Biochemist: The target is DNA polymerase III subunit chi from Endozoicomonas.

Target sequence: MSRVTFYLLQQQSAQAVKQFACRLTDKAWRNGMPVHIHTDNDIQCETLDRLLWEWREDSFLPHQIITSKTSGAPVTLGIEKPESLHDNTLLINLSSRIPDFYKHFVRTCEIVDQSPGPVEVLRDKFRAYIADGIQPETHRIQIAG

Starting minibinder: PDPEAEFAALYRRVNRRAGGRPLDPSDPEFRELARLSRSARVRRAWFRLDPEGFRRNGDAFAALRRQ

The predicted pose of the binder on its target:
């Protein structure tokens, strides 16, 4: 059964959202879970791709933006449904929308900062998940400086 | 000097000596590979150059950085 988790960052920072996405990805990968990161557009996707190399000096996390050719990397990024998925793949959703393919993933992670726009999107998503028969989990995250 | 080009040349020599096995920490050029791989630009270039070798060795290199 697919699960949904909301991570509520206790600050107003789009950069903190991206940094936390890298932390989640790294944790999942180290625990043997493949990860797919879903974004709204190619610019966001490329930004995350670069950040996964740069966010820590010890990041040896293999990752690849999905194109027409799949390399089998344990972490993928994209704006469309991946062609193939391992059963235990984690979805990190950085899009403003819920992808209609989210139920194919073992868990969907929504990461939200306290900025007004993202908070409104959060409420819409939470209601949409409930309407789709999912009871989301919520975690408050304190980002240390 | 270009750290990506330096890494690529060094990696090809060390990887050839490893013969498809994980890189040997006792190889005299291993420590310089580890040093150069501190750069995100080098790590990205490594993955593009040899994805299989990167996956084979990345965990060990990451573990060295965390100790």
């Amino acid at each position: 059964m697919s699960r949904v988790t909301f991570y509520l960052l206790q600050q107003q920072s789009a950069q903190a959202v991206k940094q936390f996405a890298c932390r989640l990805t790294d944790k999942a990968w180290r625990n043997g879970m493949p990860v797919h990161i879903h974004t709204d557009n190619d610019i966001q996707c490329e930004t995350l791709d670069r950040l996964l190399w740069e966010w820590r000096e010890d990041s040896f996390l293999p990752h690849q933006i999905i194109t027409s050719k799949t390399s089998g990397a344990p972490v993928t990024l994209g704006i469309e449904k991946p062609e193939s998925l391992h059963d235990n793949t984690l979805l990190i959703n950085l899009s403003s929308r819920i992808p209609d393919f989210y139920k194919h993933f073992v868990r969907t992670c929504e990461i939200v900062d306290q900025s007004p726009g993202p908070v409104e999107v959060l409420r819409d998503k939470f209601r949409a998940y409930i309407a789709d028969g999912i009871q989301p989990e919520t975690h408050r995250i304190q980002i240390a400086g | 000097p270009d750290p990506e080009a330096e890494f690529a040349a060094l990696y090809r020599r060390v990887n050839r000596r490893a013969g498809g096995r994980p890189l040997d920490p006792s190889d005299p050029e291993f420590r310089e590979l580890a040093r150069l791989s501190r750069s995100a630009r080098v790590r990205r270039a490594w993955f593009r150059l040899d994805p299989e070798g990167f996956r084979r060795n990345g965990d060990a290199f990451a573990a060295l950085r965390r100790q």

Every structure and outcome here is a computed prediction, not a measurement.

What happens to binding with R43V+R66F in the binder?

Structural biologist: It likely drops sharply, and the model cannot place the binder reliably. Binder R43, in helix 3, had hydrogen-bonded to the backbone of target W53, E57 and S59 while lying against W53 and F60. R66, in helix 4, had a salt bridge to target D58. Neither new side chain can make such polar bonds, though either loss could be responsible.

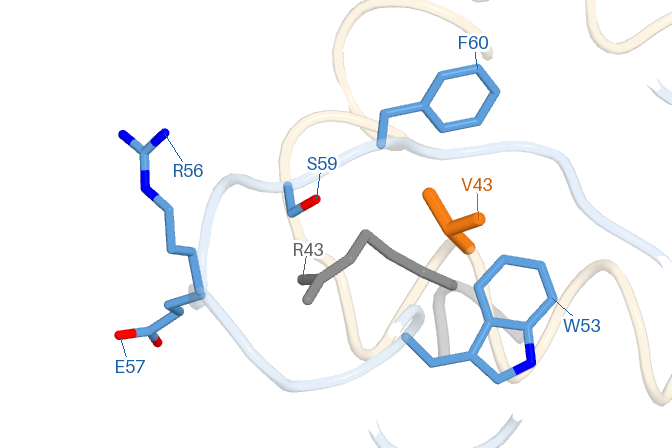
R43V beside target W53, R56, E57, S59 and F60, with the old side chain gray, the new one orange and the target's residues blue. Here and below, any dashes link polar atoms that lie close in one sampled model; the text counts only contacts that most of the models share.

Biochemist: How does F54D+R55Y affect affinity?

Structural biologist: Predicted affinity falls steeply, with no dependable binding arrangement. In helix 4, binder F54 had nestled against target W53, F60 and P62, and R55 against P62. Aspartate probably suits that hydrophobic patch poorly, but the tyrosine may contribute too.

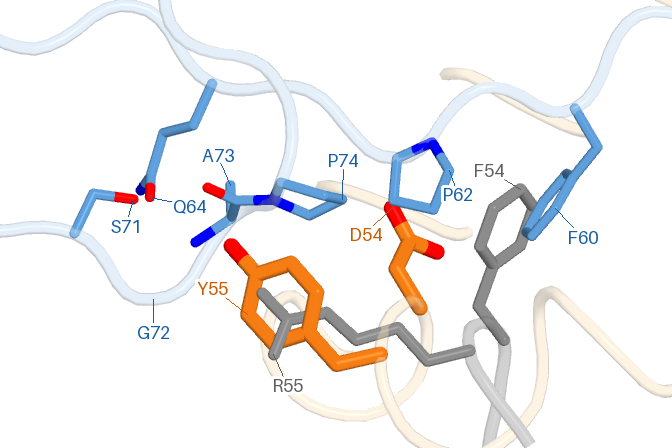
F54D+R55Y near target F60, P62 and P74.

Biochemist: Does R38Y+A62M raise binding?

Structural biologist: No, it lowers predicted binding and leaves the placement uncertain. Binder R38, in helix 2, had no consistent partner, while A62, in helix 4, sat against target F60. Methionine may be too bulky there. The starting design remains the running best.

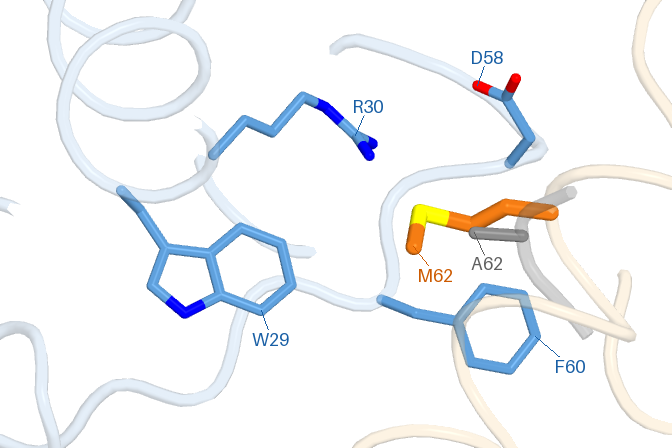
A62M with target W29, R30, D58 and F60.

Biochemist: What happens to binding in the S37L+R43K candidate?

Structural biologist: It likely rises a great deal, and this becomes the running best. Binder position 37, in helix 2, still meets target F60, now with a larger hydrophobic surface. K43 keeps the packing on target W53 and F60 and the backbone hydrogen bonds to W53 and S59, while trading the one to E57 for R56. Either change, or both, could explain the gain.

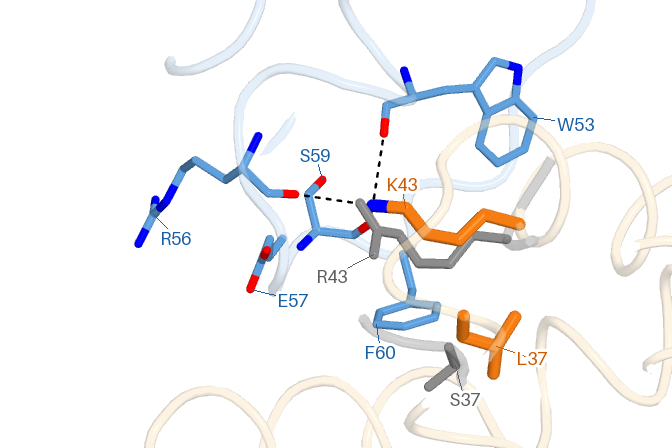
S37L+R43K beside target W53, R56, E57, S59 and F60.

Biochemist: What is the effect of F61Y on affinity?

Structural biologist: Predicted affinity decreases greatly. The binder's ring, in helix 4, still touches target F60, but binder R65 loses its packing against target E57. The added hydroxyl may be unwelcome in snug, nonpolar surroundings, although the contacts hardly explain so large a loss.

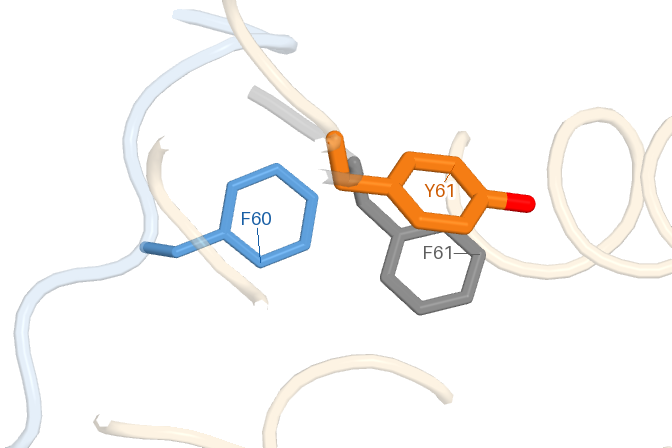
F61Y next to target F60.

Biochemist: Does F54L+G58E improve binding?

Structural biologist: It doesn't; predicted binding is far weaker, and no trustworthy complex emerges. Binder F54 had contacted target W53, F60, L61 and P62, while G58, also in helix 4, just grazed F60. Leucine may underfill the ring's space, or glutamate may crowd a spot that glycine left open.

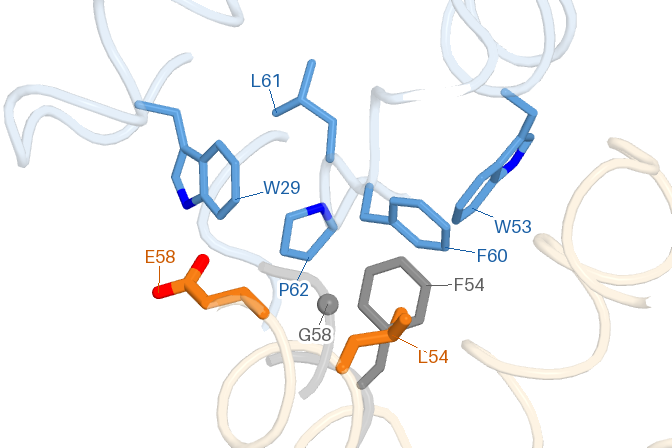
F54L+G58E laid onto the earlier design's pose, with target W53, F60, L61 and P62.

Biochemist: What does F47Y do to binding?

Structural biologist: Binding likely goes up, so this change joins the running best. The binder's ring, in helix 3, keeps its contacts with target W53 and P62 and loses the one with A73. Perhaps a hydroxyl is comfortable at the edge of this patch, but no new bond accounts for the gain.

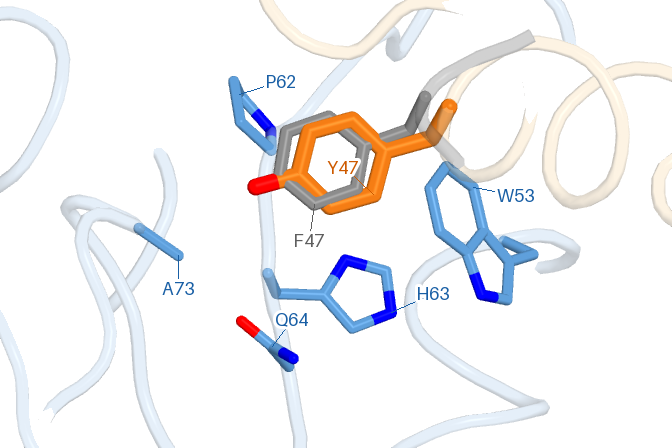
F47Y with target W53, P62 and A73.

Biochemist: How does affinity respond to F61L+A62R?

Structural biologist: It is predicted to decrease sharply. Binder L61 still meets target F60, but position 62 leaves F60, reaches target W29 and puts a positive charge near target R30. Lost aromatic packing or charge repulsion could be the cause. New bonds elsewhere, including a salt bridge from binder R38 to target E57, don't rescue it.

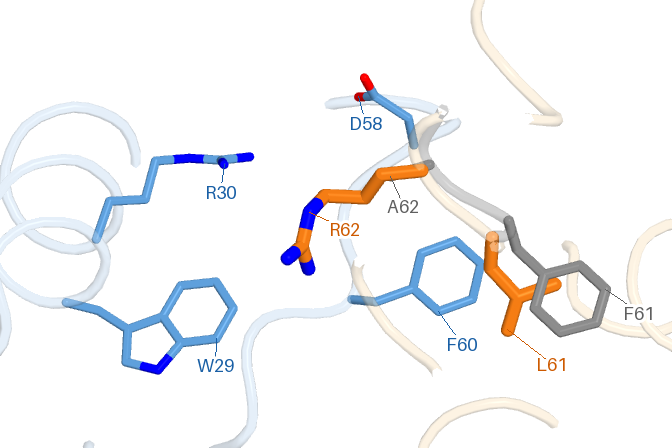
F61L+A62R among target W29, R30, D58 and F60.

Biochemist: Does R44D raise binding?

Structural biologist: No, predicted binding is about flat, and the running best keeps R44. Both side chains, in helix 3, rest against target W53. The aspartate lies near the like-charged target D49, and binder K43 loses its hydrogen bond to target R56, while binder Y47 gains contact with target A73. Charge at position 44 seems to matter little.

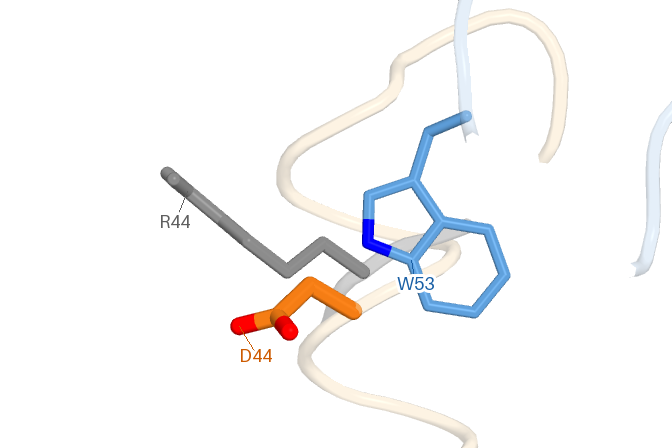
R44D beside target W53.

Biochemist: What happens to binding with R44K+R55Y?

Structural biologist: It likely goes down a long way. Binder K44 still lies against target W53, and Y55 keeps target P62 while adding P74, so the contacts don't explain the loss. Since position 44 tolerated a charge reversal, I suspect the tyrosine, but it isn't isolated.

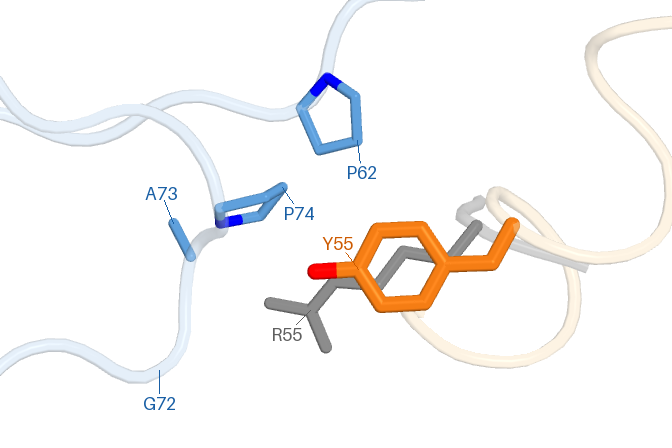
R55Y near target P62, G72, A73 and P74.

Biochemist: What is the effect of A40I+R55T?

Structural biologist: Predicted affinity decreases. Binder I40, in helix 3, touches target W53 and E54 as alanine did, but T55 only brushes target P62 and W29. Salt bridges appear from binder K43, R44 and D59 to target D58, D49 and R30, respectively, while binder Y47 comes off W53. That suggests a shifted binder whose new charge pairs don't repay the lost packing.

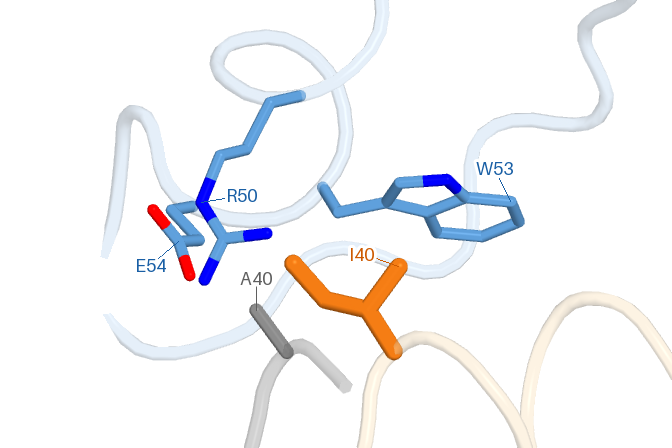
A40I beside target R50, W53 and E54.

Biochemist: Does K43R+R44K strengthen binding?

Structural biologist: It doesn't; predicted binding is much weaker. Binder R43 hydrogen-bonds to the backbone of target E57 in place of R56, and K44 gains a salt bridge to target D49. Meanwhile binder A62 loses touch with target D58, and binder R66 comes near the like-charged target R56. The effects seem to reach helix 4.

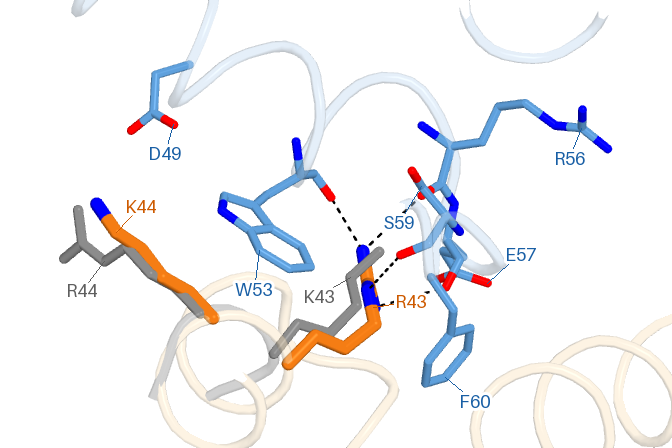
K43R+R44K with target D49, W53, R56, E57, S59 and F60.

Biochemist: And what happens with K43R alone?

Structural biologist: Binding likely drops sharply here too. Arginine keeps lysine's backbone bonds and adds one to target E57, yet binder A62 and R66 lose their packing and salt bridge, respectively, with target D58. Lysine's compact tip may fit this loop better than the broad guanidinium group. That suggests lysine contributed to the gain from S37L+R43K.

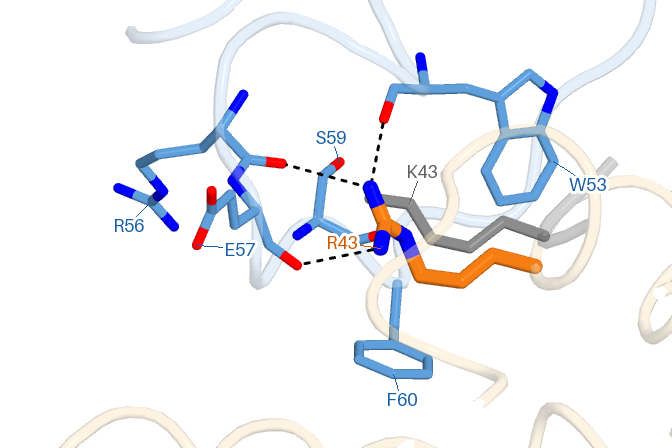
K43R against target W53, R56, E57, S59 and F60.

Biochemist: How does F54Y+R55G affect affinity?

Structural biologist: Predicted affinity falls heavily. Binder Y54 keeps target W53, F60 and P62 and adds a hydrogen bond to the F60 backbone, but G55 gives up its contact with P62. Glycine might also loosen helix 4, or the hydroxyl might fit badly; the pair can't be separated.

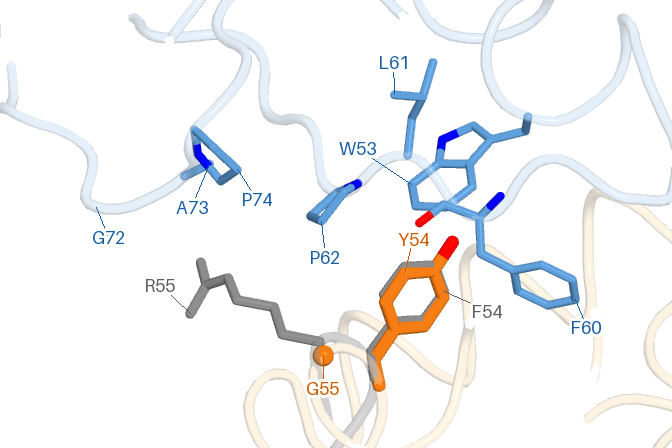
F54Y+R55G near target W53, F60, P62 and P74.

Biochemist: Does S39R+R65I raise binding?

Structural biologist: It does in the prediction, and both changes enter the running best. Binder I65, in helix 4, keeps contact with target E57 and D58 and adds F60, plausibly enclosing that ring more fully. Position 39, in a binder loop, has no lasting target contact before or after. However, its neighbor R38 gains a salt bridge to target E57, and binder K43 a bond to that residue's backbone, so either change could be helping.

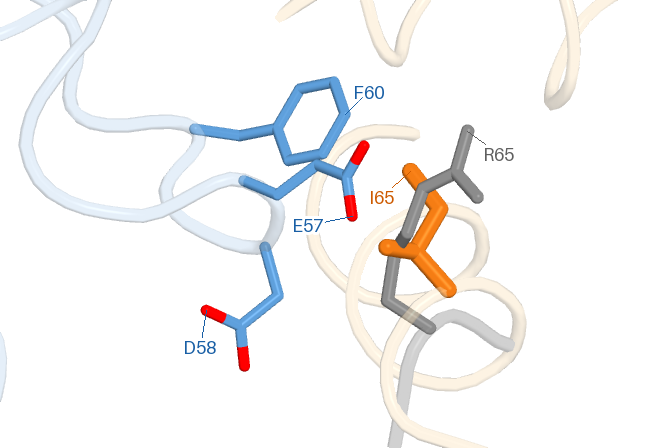
R65I with target E57, D58 and F60.

Biochemist: What happens to binding in the K43L+R66M candidate?

Structural biologist: It likely plummets, and the model finds no convincing placement. Leucine cannot replace binder K43's hydrogen bonds to the target backbone, and methionine cannot form R66's salt bridge to target D58. As with R43V+R66F, both positions lose their charge together.

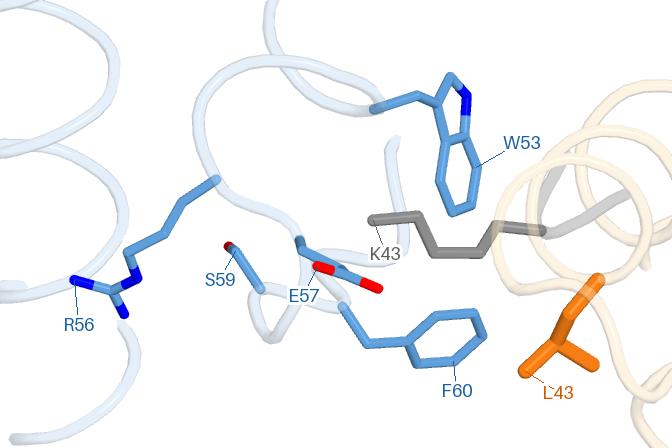
K43L beside target W53, R56, E57, S59 and F60.

Biochemist: What is the effect of D59T+R66K on affinity?

Structural biologist: None is discernible in the prediction, so neither change is kept. Binder position 59, in helix 4, loses a faint contact with target R30. K66 still rests against target D58, but without the salt bridge. That bridge thus looks dispensable, which points toward position 43 in the two losses involving both 43 and 66.

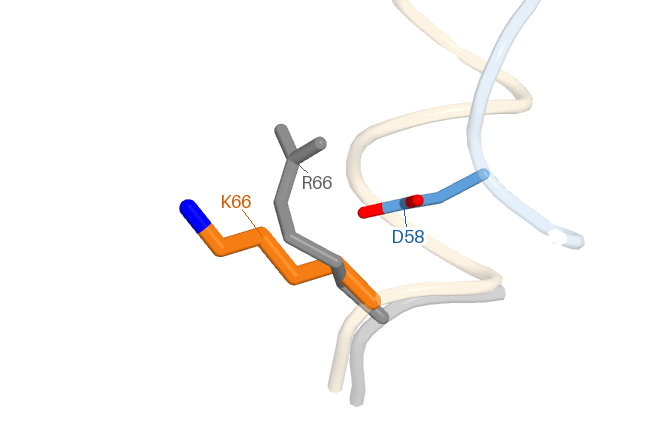
R66K next to target D58.

Biochemist: Which design is best overall?

Structural biologist: The one carrying S37L+S39R+R43K+F47Y+R65I. It is predicted to bind far better than the start, with a confidently modelled interface.

Its sequence: PDPEAEFAALYRRVNRRAGGRPLDPSDPEFRELARLLRRARVKRAWYRLDPEGFRRNGDAFAALIRQ

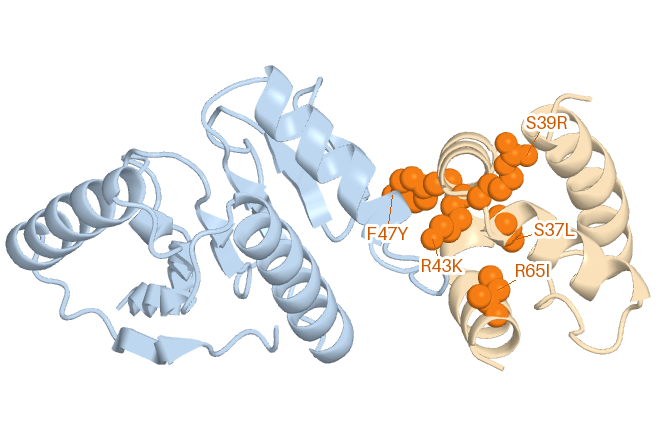
The whole final complex, with the target pale blue, the binder pale orange and the side chains that differ from the start as orange spheres.

Biochemist: So what does this target want from a binder?

Structural biologist: The predictions favor a close hydrophobic fit around target W53, F60 and P62. Binder L37, W46, F61, A62 and I65 surround F60, Y47 covers W53 and P62, and F54 touches all three. They favor phenylalanine at 61 and tyrosine at 47. Phenylalanine at 54, arginine at 55 and small residues at 40, 58 and 62 also look worth keeping, though that evidence comes from paired changes.

The polar anchor is lysine at binder position 43, bonding to the backbone of target W53, R56, E57 and S59. Binder R38 and R66 pair with target E57 and D58 at the rim, while positions 44, 59 and 66 tolerate some variation.

The predictions argue against arginine at 43 and tyrosine at 61, and less directly against nonpolar residues at 43 or bulk and positive charge at 62. Extra salt bridges and hydrogen bonds are no guarantee, since several candidates gain them and still lose predicted affinity.